Biochemist: The target is a cytidyltransferase-like domain-containing protein from Roseobacteraceae, possibly just one domain of it.

Its sequence is: MIHTSAPTRAGHGTMPSAATGQPVRNVLTYGAFDGLTVDHAQWLRRLSRLGSDLIVGCTTDDFCSYLGTPVHTPFKTRRAMLESCRFVSRVIAVDGWEQRWSDIVNHDISILVLPEGARQELEGLDAIVQVLEIPTAWPVPKSDYPRAALTA

The starting design, a 71-residue minibinder, is: MEEERRRYVRRKNGRLIFLDILIVREDGKIRIYVFLKTDDGEDIDGQLFKVELDDEDVARTVISNFEKLVQ

What is the site like?

Structural biologist: It spans helices and loops. The target offers nonpolar side chains at Leu36, Val38, Ala41, Met81 and Phe87, polar ones at Asp39, Gln42 and Arg45, and backbone at Ser84 and Arg86 that pairs with the binder's fourth strand. All structures and outcomes here are computed predictions, plausible but unmeasured.

Biochemist: Each variant is compared with the best binder so far, the parent. Glutamine in place of Asn65: keep or toss?

Structural biologist: Either. Predicted binding is about the same, so the parent stays. In the binder's helix, asparagine hydrogen-bonds to target Thr73 and rests against Met81. Glutamine touches both but lacks the hydrogen bond.

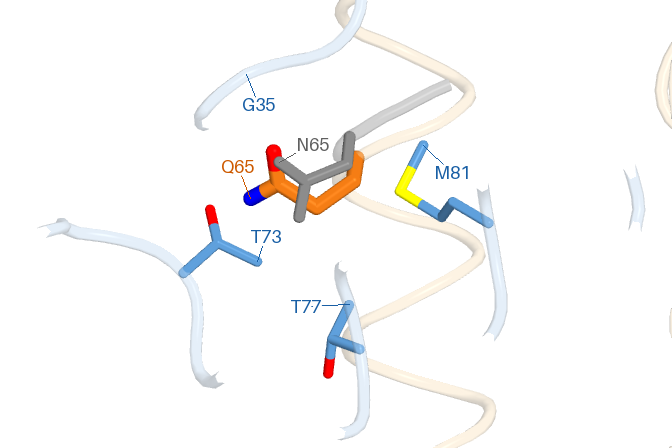
Glutamine (new, orange) in place of Asn65 (old, gray), with target Thr73, Thr77 and Met81 in blue. Each close-up shows one of several predicted models, with close polar atoms joined by dashes; the text counts only contacts that most of the models share.

Biochemist: Does leucine in place of Ile44 make a weaker binder?

Structural biologist: Stronger, in fact, by prediction, and this becomes the parent. The loop residue keeps its contacts with target Ala41, Arg45 and Phe87 and adds Gln42, although binder Thr38 loses its hydrogen bond to that glutamine. Branching farther from the backbone may fit this patch better.

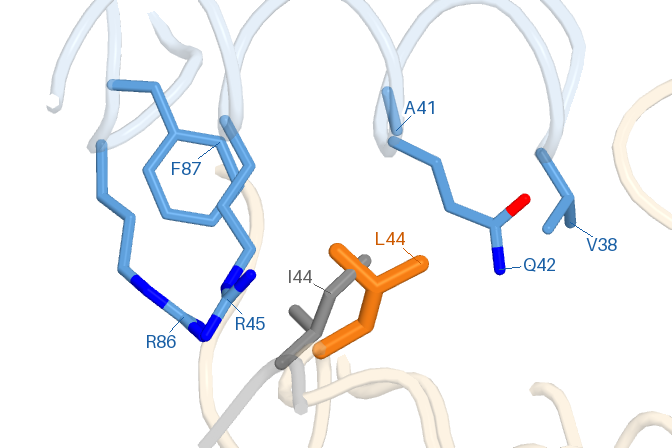
Leucine in place of Ile44, with target Ala41, Gln42, Arg45 and Phe87.

Biochemist: Is methionine in place of Val62 an improvement over the parent?

Structural biologist: Yes, a predicted improvement, and it carries forward. From the helix, valine only grazes target Thr77, Ala80 and Met81, whereas methionine settles against the latter two. Its longer nonpolar chain probably bridges a gap, outweighing the packing lost at binder Val51 and Thr61.

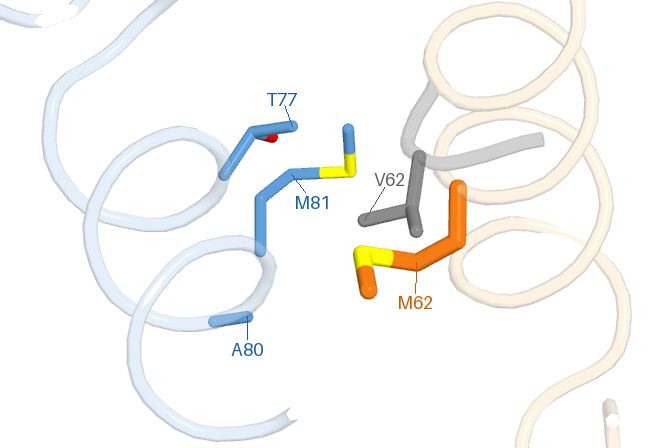
Methionine in place of Val62, with target Thr77, Ala80 and Met81.

Biochemist: With glutamate in place of Asp40, methionine in place of Leu48 and tryptophan in place of Lys50, would binding remain the same?

Structural biologist: No, it is predicted to fall sharply. In the parent, Asp40 hardly reaches the target, but Leu48 and Lys50 pair with the backbone of target Arg86 and Ser84, and Leu48 lies against target Phe87. The variant cannot be placed reliably. Disturbed strand pairing is possible, though no mutation can be singled out.

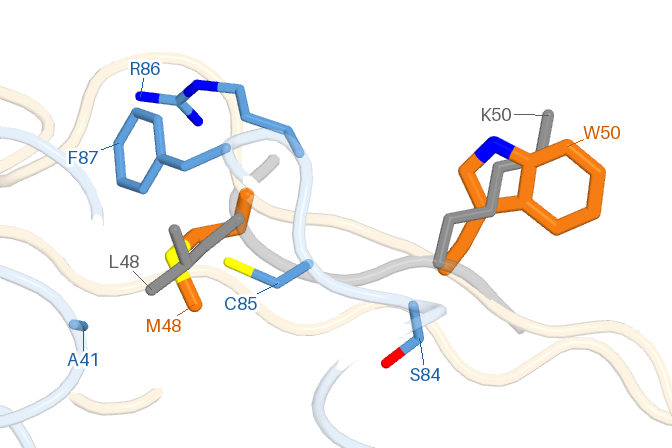
Methionine in place of Leu48 and tryptophan in place of Lys50, overlaid on the parent's pose, with target Ser84, Arg86 and Phe87.

Biochemist: Leucine in place of Arg15, isoleucine in place of Phe49 and serine in place of Asn65: keep or toss?

Structural biologist: Toss; predicted binding worsens greatly, with no dependable bound arrangement. The parent's Arg15 forms a salt bridge with target Asp39, its Phe49 covers target Leu36, Ser84 and Cys85, and its Asn65 meets target Met81. Lost charge and lost bulk could both contribute.

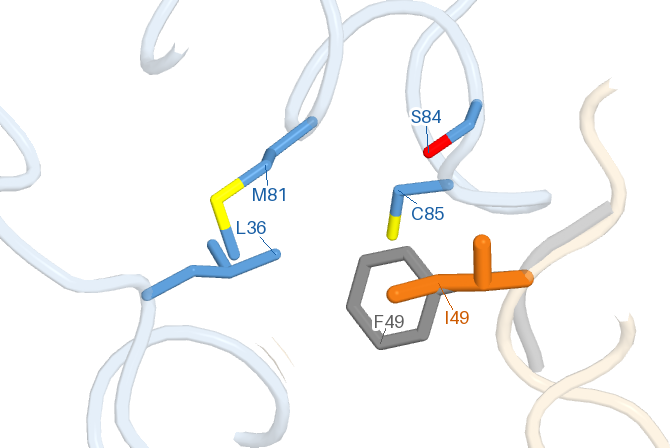
Isoleucine in place of Phe49, with target Leu36, Met81, Ser84 and Cys85.

Biochemist: Could you tell me whether glutamine in place of Asn65 weakens the present parent?

Structural biologist: Not weaker, just about equivalent in the prediction, so asparagine stays. The longer side chain keeps touching target Met81 and also reaches Thr77, without evident benefit.

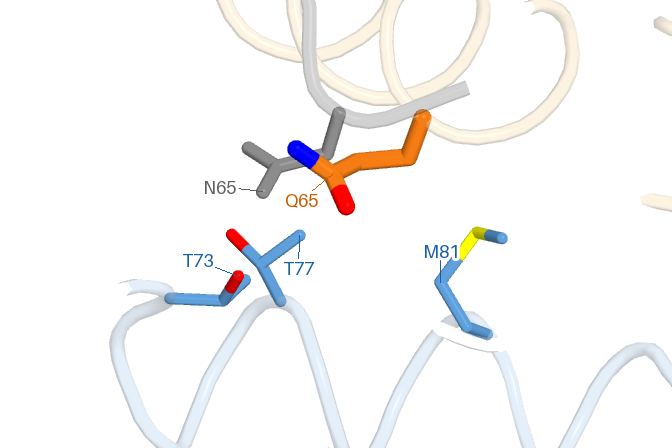
Glutamine in place of Asn65, with target Thr73, Thr77 and Met81.

Biochemist: Is asparagine in place of Asp45 an improvement?

Structural biologist: No, it's a predicted step backward. Either loop residue makes a backbone hydrogen bond with target Arg86. Elsewhere, binder Leu69 loses its backbone bond to target Val38, but the local contacts don't explain why removing this charge matters.

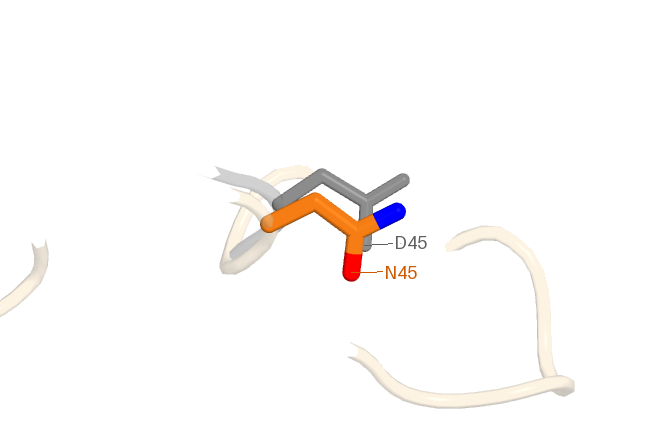
Asparagine in place of Asp45, with no target residue close enough to show.

Biochemist: If alanine in place of Phe66 were the only difference, would binding remain the same?

Structural biologist: No, computed binding drops steeply, and the binder's position becomes uncertain. The parent's ring extends from the helix onto target Met81, and a methyl group probably leaves that space unfilled.

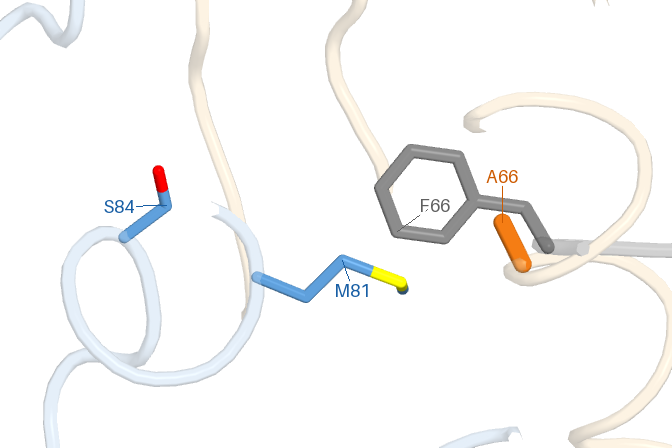
Alanine in place of Phe66, with target Met81 and Ser84.

Biochemist: Lysine in place of Thr38: keep or toss?

Structural biologist: Toss; modelled binding worsens. On the third strand, both residues only skim target Val38 and Gln42. However, binder Arg15 loses its bonds to target Asp39 and Gln42, and binder Ile17 leaves target Val38. The added positive charge may displace the arginine.

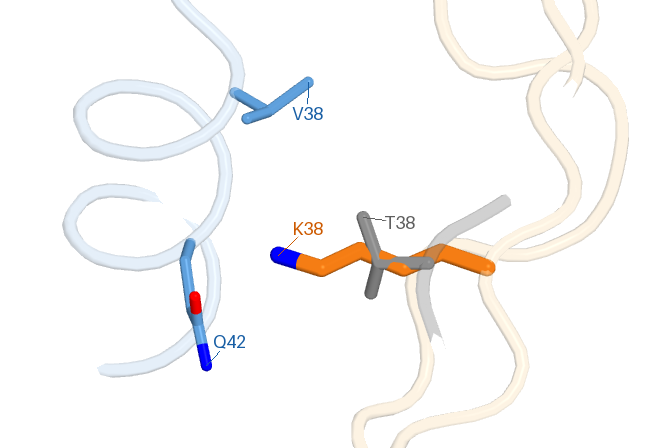
Lysine in place of Thr38, with target Val38 and Gln42.

Biochemist: I wonder whether glutamate in place of Leu48, valine in place of Phe49 and serine in place of Leu69 make a weaker binder.

Structural biologist: Yes, far weaker by prediction, with no trustworthy pose. In the parent, Leu48 meets target Phe87, the Phe49 ring covers target Leu36, and binder Leu69 touches target Thr37. Charged or smaller replacements plausibly strip away nonpolar packing, but their effects can't be separated.

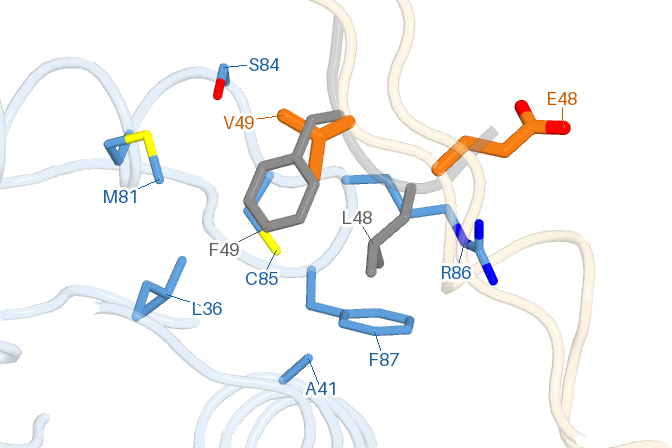
Glutamate in place of Leu48 and valine in place of Phe49, overlaid on the parent's pose, with target Leu36, Cys85 and Phe87.

Biochemist: Does glutamate in place of Phe66 improve on the parent?

Structural biologist: No, it's a large predicted step backward. Glutamate gives up target Met81 and merely brushes Leu36 and Thr37. The binder shifts, losing its Arg15 bonds and the pairing of its Leu48 with target Arg86, despite some new contacts. Like alanine, glutamate seems unable to replace a large nonpolar ring.

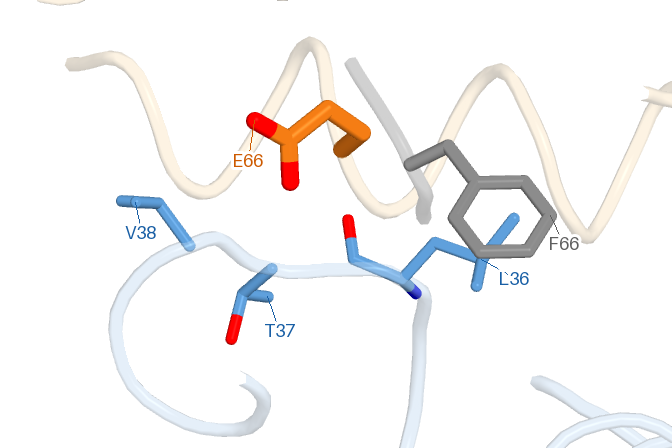
Glutamate in place of Phe66, with the parent overlaid on the new pose beside target Leu36, Thr37 and Val38.

Biochemist: Would binding hold steady with asparagine in place of Asp43, isoleucine in place of Val51 and leucine in place of Phe66?

Structural biologist: No, it is expected to decrease greatly, and no convincing complex emerges. The parent's Asp43 and Val51 make only glancing contact with target Arg45 and Ser84, respectively. Losing the ring against target Met81 is the natural suspect, although leucine isn't tested alone.

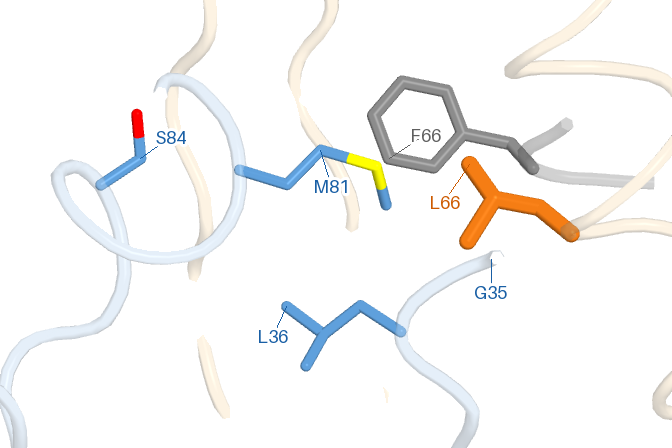
Leucine in place of Phe66, with target Leu36, Met81 and Ser84.

Biochemist: Leucine in place of Ile17, lysine in place of the binder's Leu36 and arginine in place of Lys68: keep or toss?

Structural biologist: Toss; predicted binding is much worse, and the pose is unresolved. The parent's Ile17 and Leu36 press on target Val38 from its strands, while its Lys68 scarcely reaches the target. A charge in that nonpolar cluster could be costly, though the other mutations may contribute.

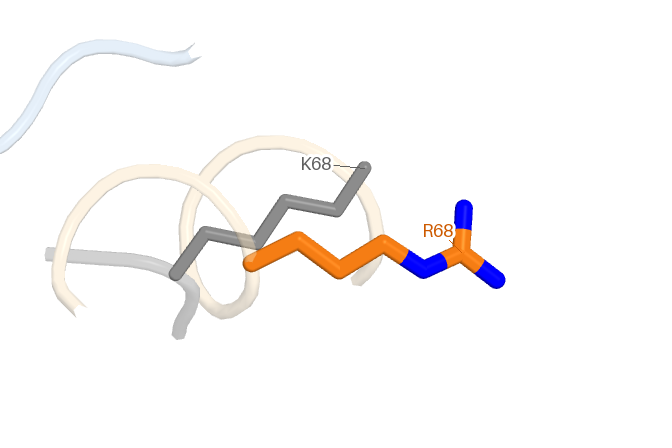
Arginine in place of Lys68, overlaid on the parent's pose, with no target residue close enough to show.

Biochemist: Might asparagine in place of Lys50 make a weaker binder?

Structural biologist: Yes, weaker in the prediction. The backbone pairing with target Ser84 survives, and asparagine adds a hydrogen bond to target Ser5. Binder Val51 and Thr61 gain contacts too, while Ile17 loses target Val38. That mixed picture doesn't clearly explain the decline.

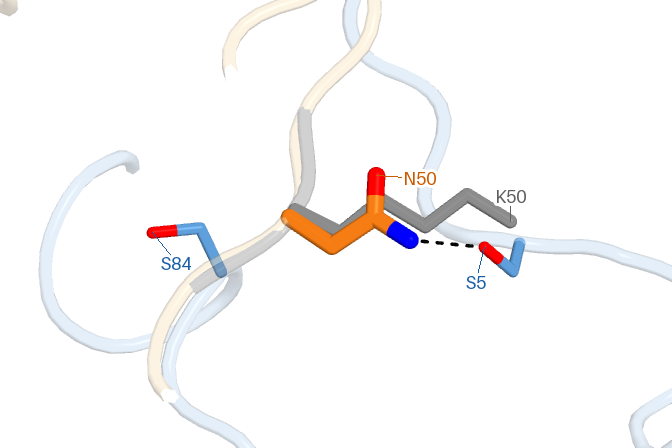
Asparagine in place of Lys50, with target Ser5 and Ser84.

Biochemist: Is the variant with leucine in place of Gln47, isoleucine in place of Val51 and glutamine in place of Asn65 an improvement?

Structural biologist: Yes, a predicted improvement, and all three carry forward. Leu47 retains the loop's backbone hydrogen bond with target Arg86. The binder's larger Ile51 now sits against target Ser84, its Gln65 adds target Thr77, and its Glu42 gains a hydrogen bond to target Gln42. Glutamine alone makes little difference, so the gain presumably involves one or both of the other mutations.

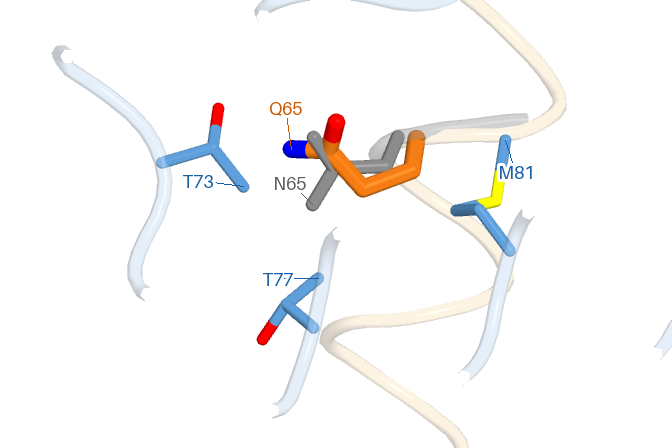
Glutamine in place of Asn65, with target Thr73, Thr77 and Met81.

Biochemist: If lysine in place of Leu44 were the only difference, would binding stay the same?

Structural biologist: No, it is predicted to decrease. Leucine nestles among target Ala41, Gln42, Arg45 and Phe87, whereas lysine finds no lasting contact. A partly nonpolar patch beside an arginine probably disfavors a positive charge.

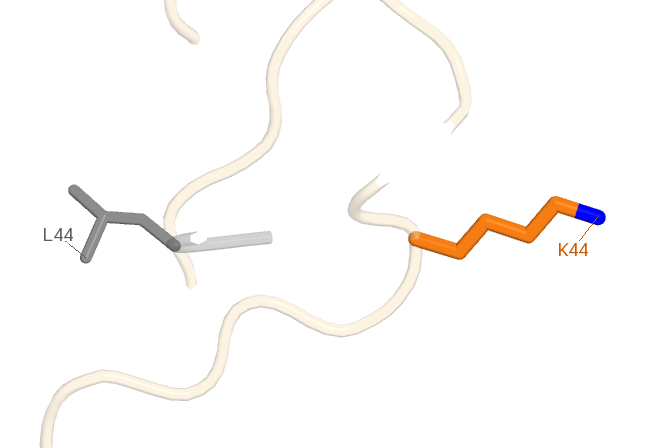
Lysine in place of Leu44, with the parent overlaid on the new pose and no target residue close enough to show.

Biochemist: Aspartate in place of Glu42, lysine in place of Gly46 and arginine in place of Leu69: keep or toss?

Structural biologist: Toss; computed binding worsens sharply, leaving no reliable placement. The parent's Glu42 bonds to target Gln42, its Gly46 grazes target Arg86, and its Leu69 contacts target Leu36 and Thr37 while pairing with the Val38 backbone. Shorter reach, a less flexible loop or a poorly accommodated charge might each matter.

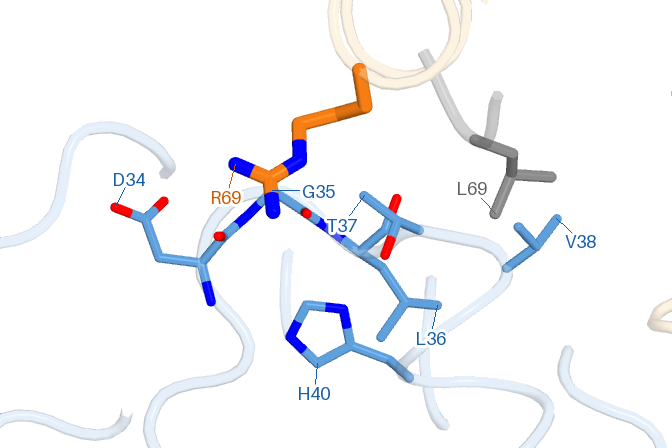
Arginine in place of Leu69, overlaid on the parent's pose, with target Leu36, Thr37 and Val38.

Biochemist: Which design is best overall?

Structural biologist: The one carrying Leu44, Leu47, Ile51, Met62 and Gln65. It is predicted to bind far better than the start, with a confidently modelled interface.

Its sequence is: MEEERRRYVRRKNGRLIFLDILIVREDGKIRIYVFLKTDDGEDLDGLLFKIELDDEDVARTMISQFEKLVQ

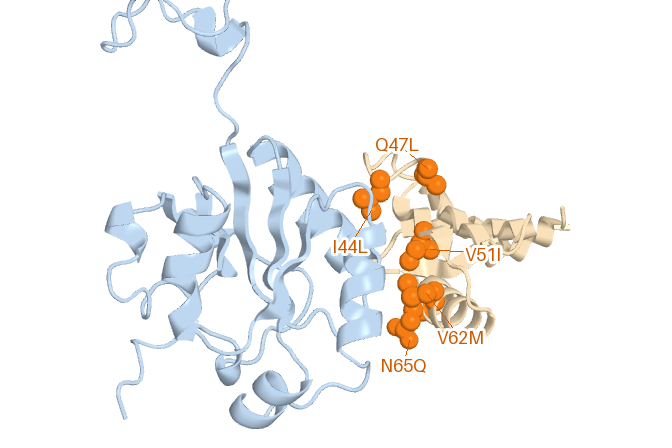
The final complex, with the target pale blue, the binder pale orange and the side chains that differ from the start as orange spheres.

Biochemist: So what does this target want from a binder?

Structural biologist: The predictions favor a paired strand surrounded by nonpolar packing. Binder positions 48 and 50 bond to the backbone of target Arg86 and Ser84, with the binder's Phe49 between them. The helix does best with aromatic Phe66 and long Met62 against target Met81, and loop position 44 prefers leucine to isoleucine or lysine. Binder Ile17, Leu36 and Leu69 cover the region around target Val38, although their importance, like that of binder Leu48 and Phe49, is inferred from combined mutations. At the polar edge, binder Lys12, Asn13, Arg15, Glu42 and Asp43 engage target Asp39, Gln42 and Arg45.

The predictions disfavor removing the ring at binder position 66, shrinking or charging the nonpolar contacts, and placing lysine at 38 or asparagine at 45 or 50. An extra hydrogen bond or contact alone is no assurance of better predicted binding.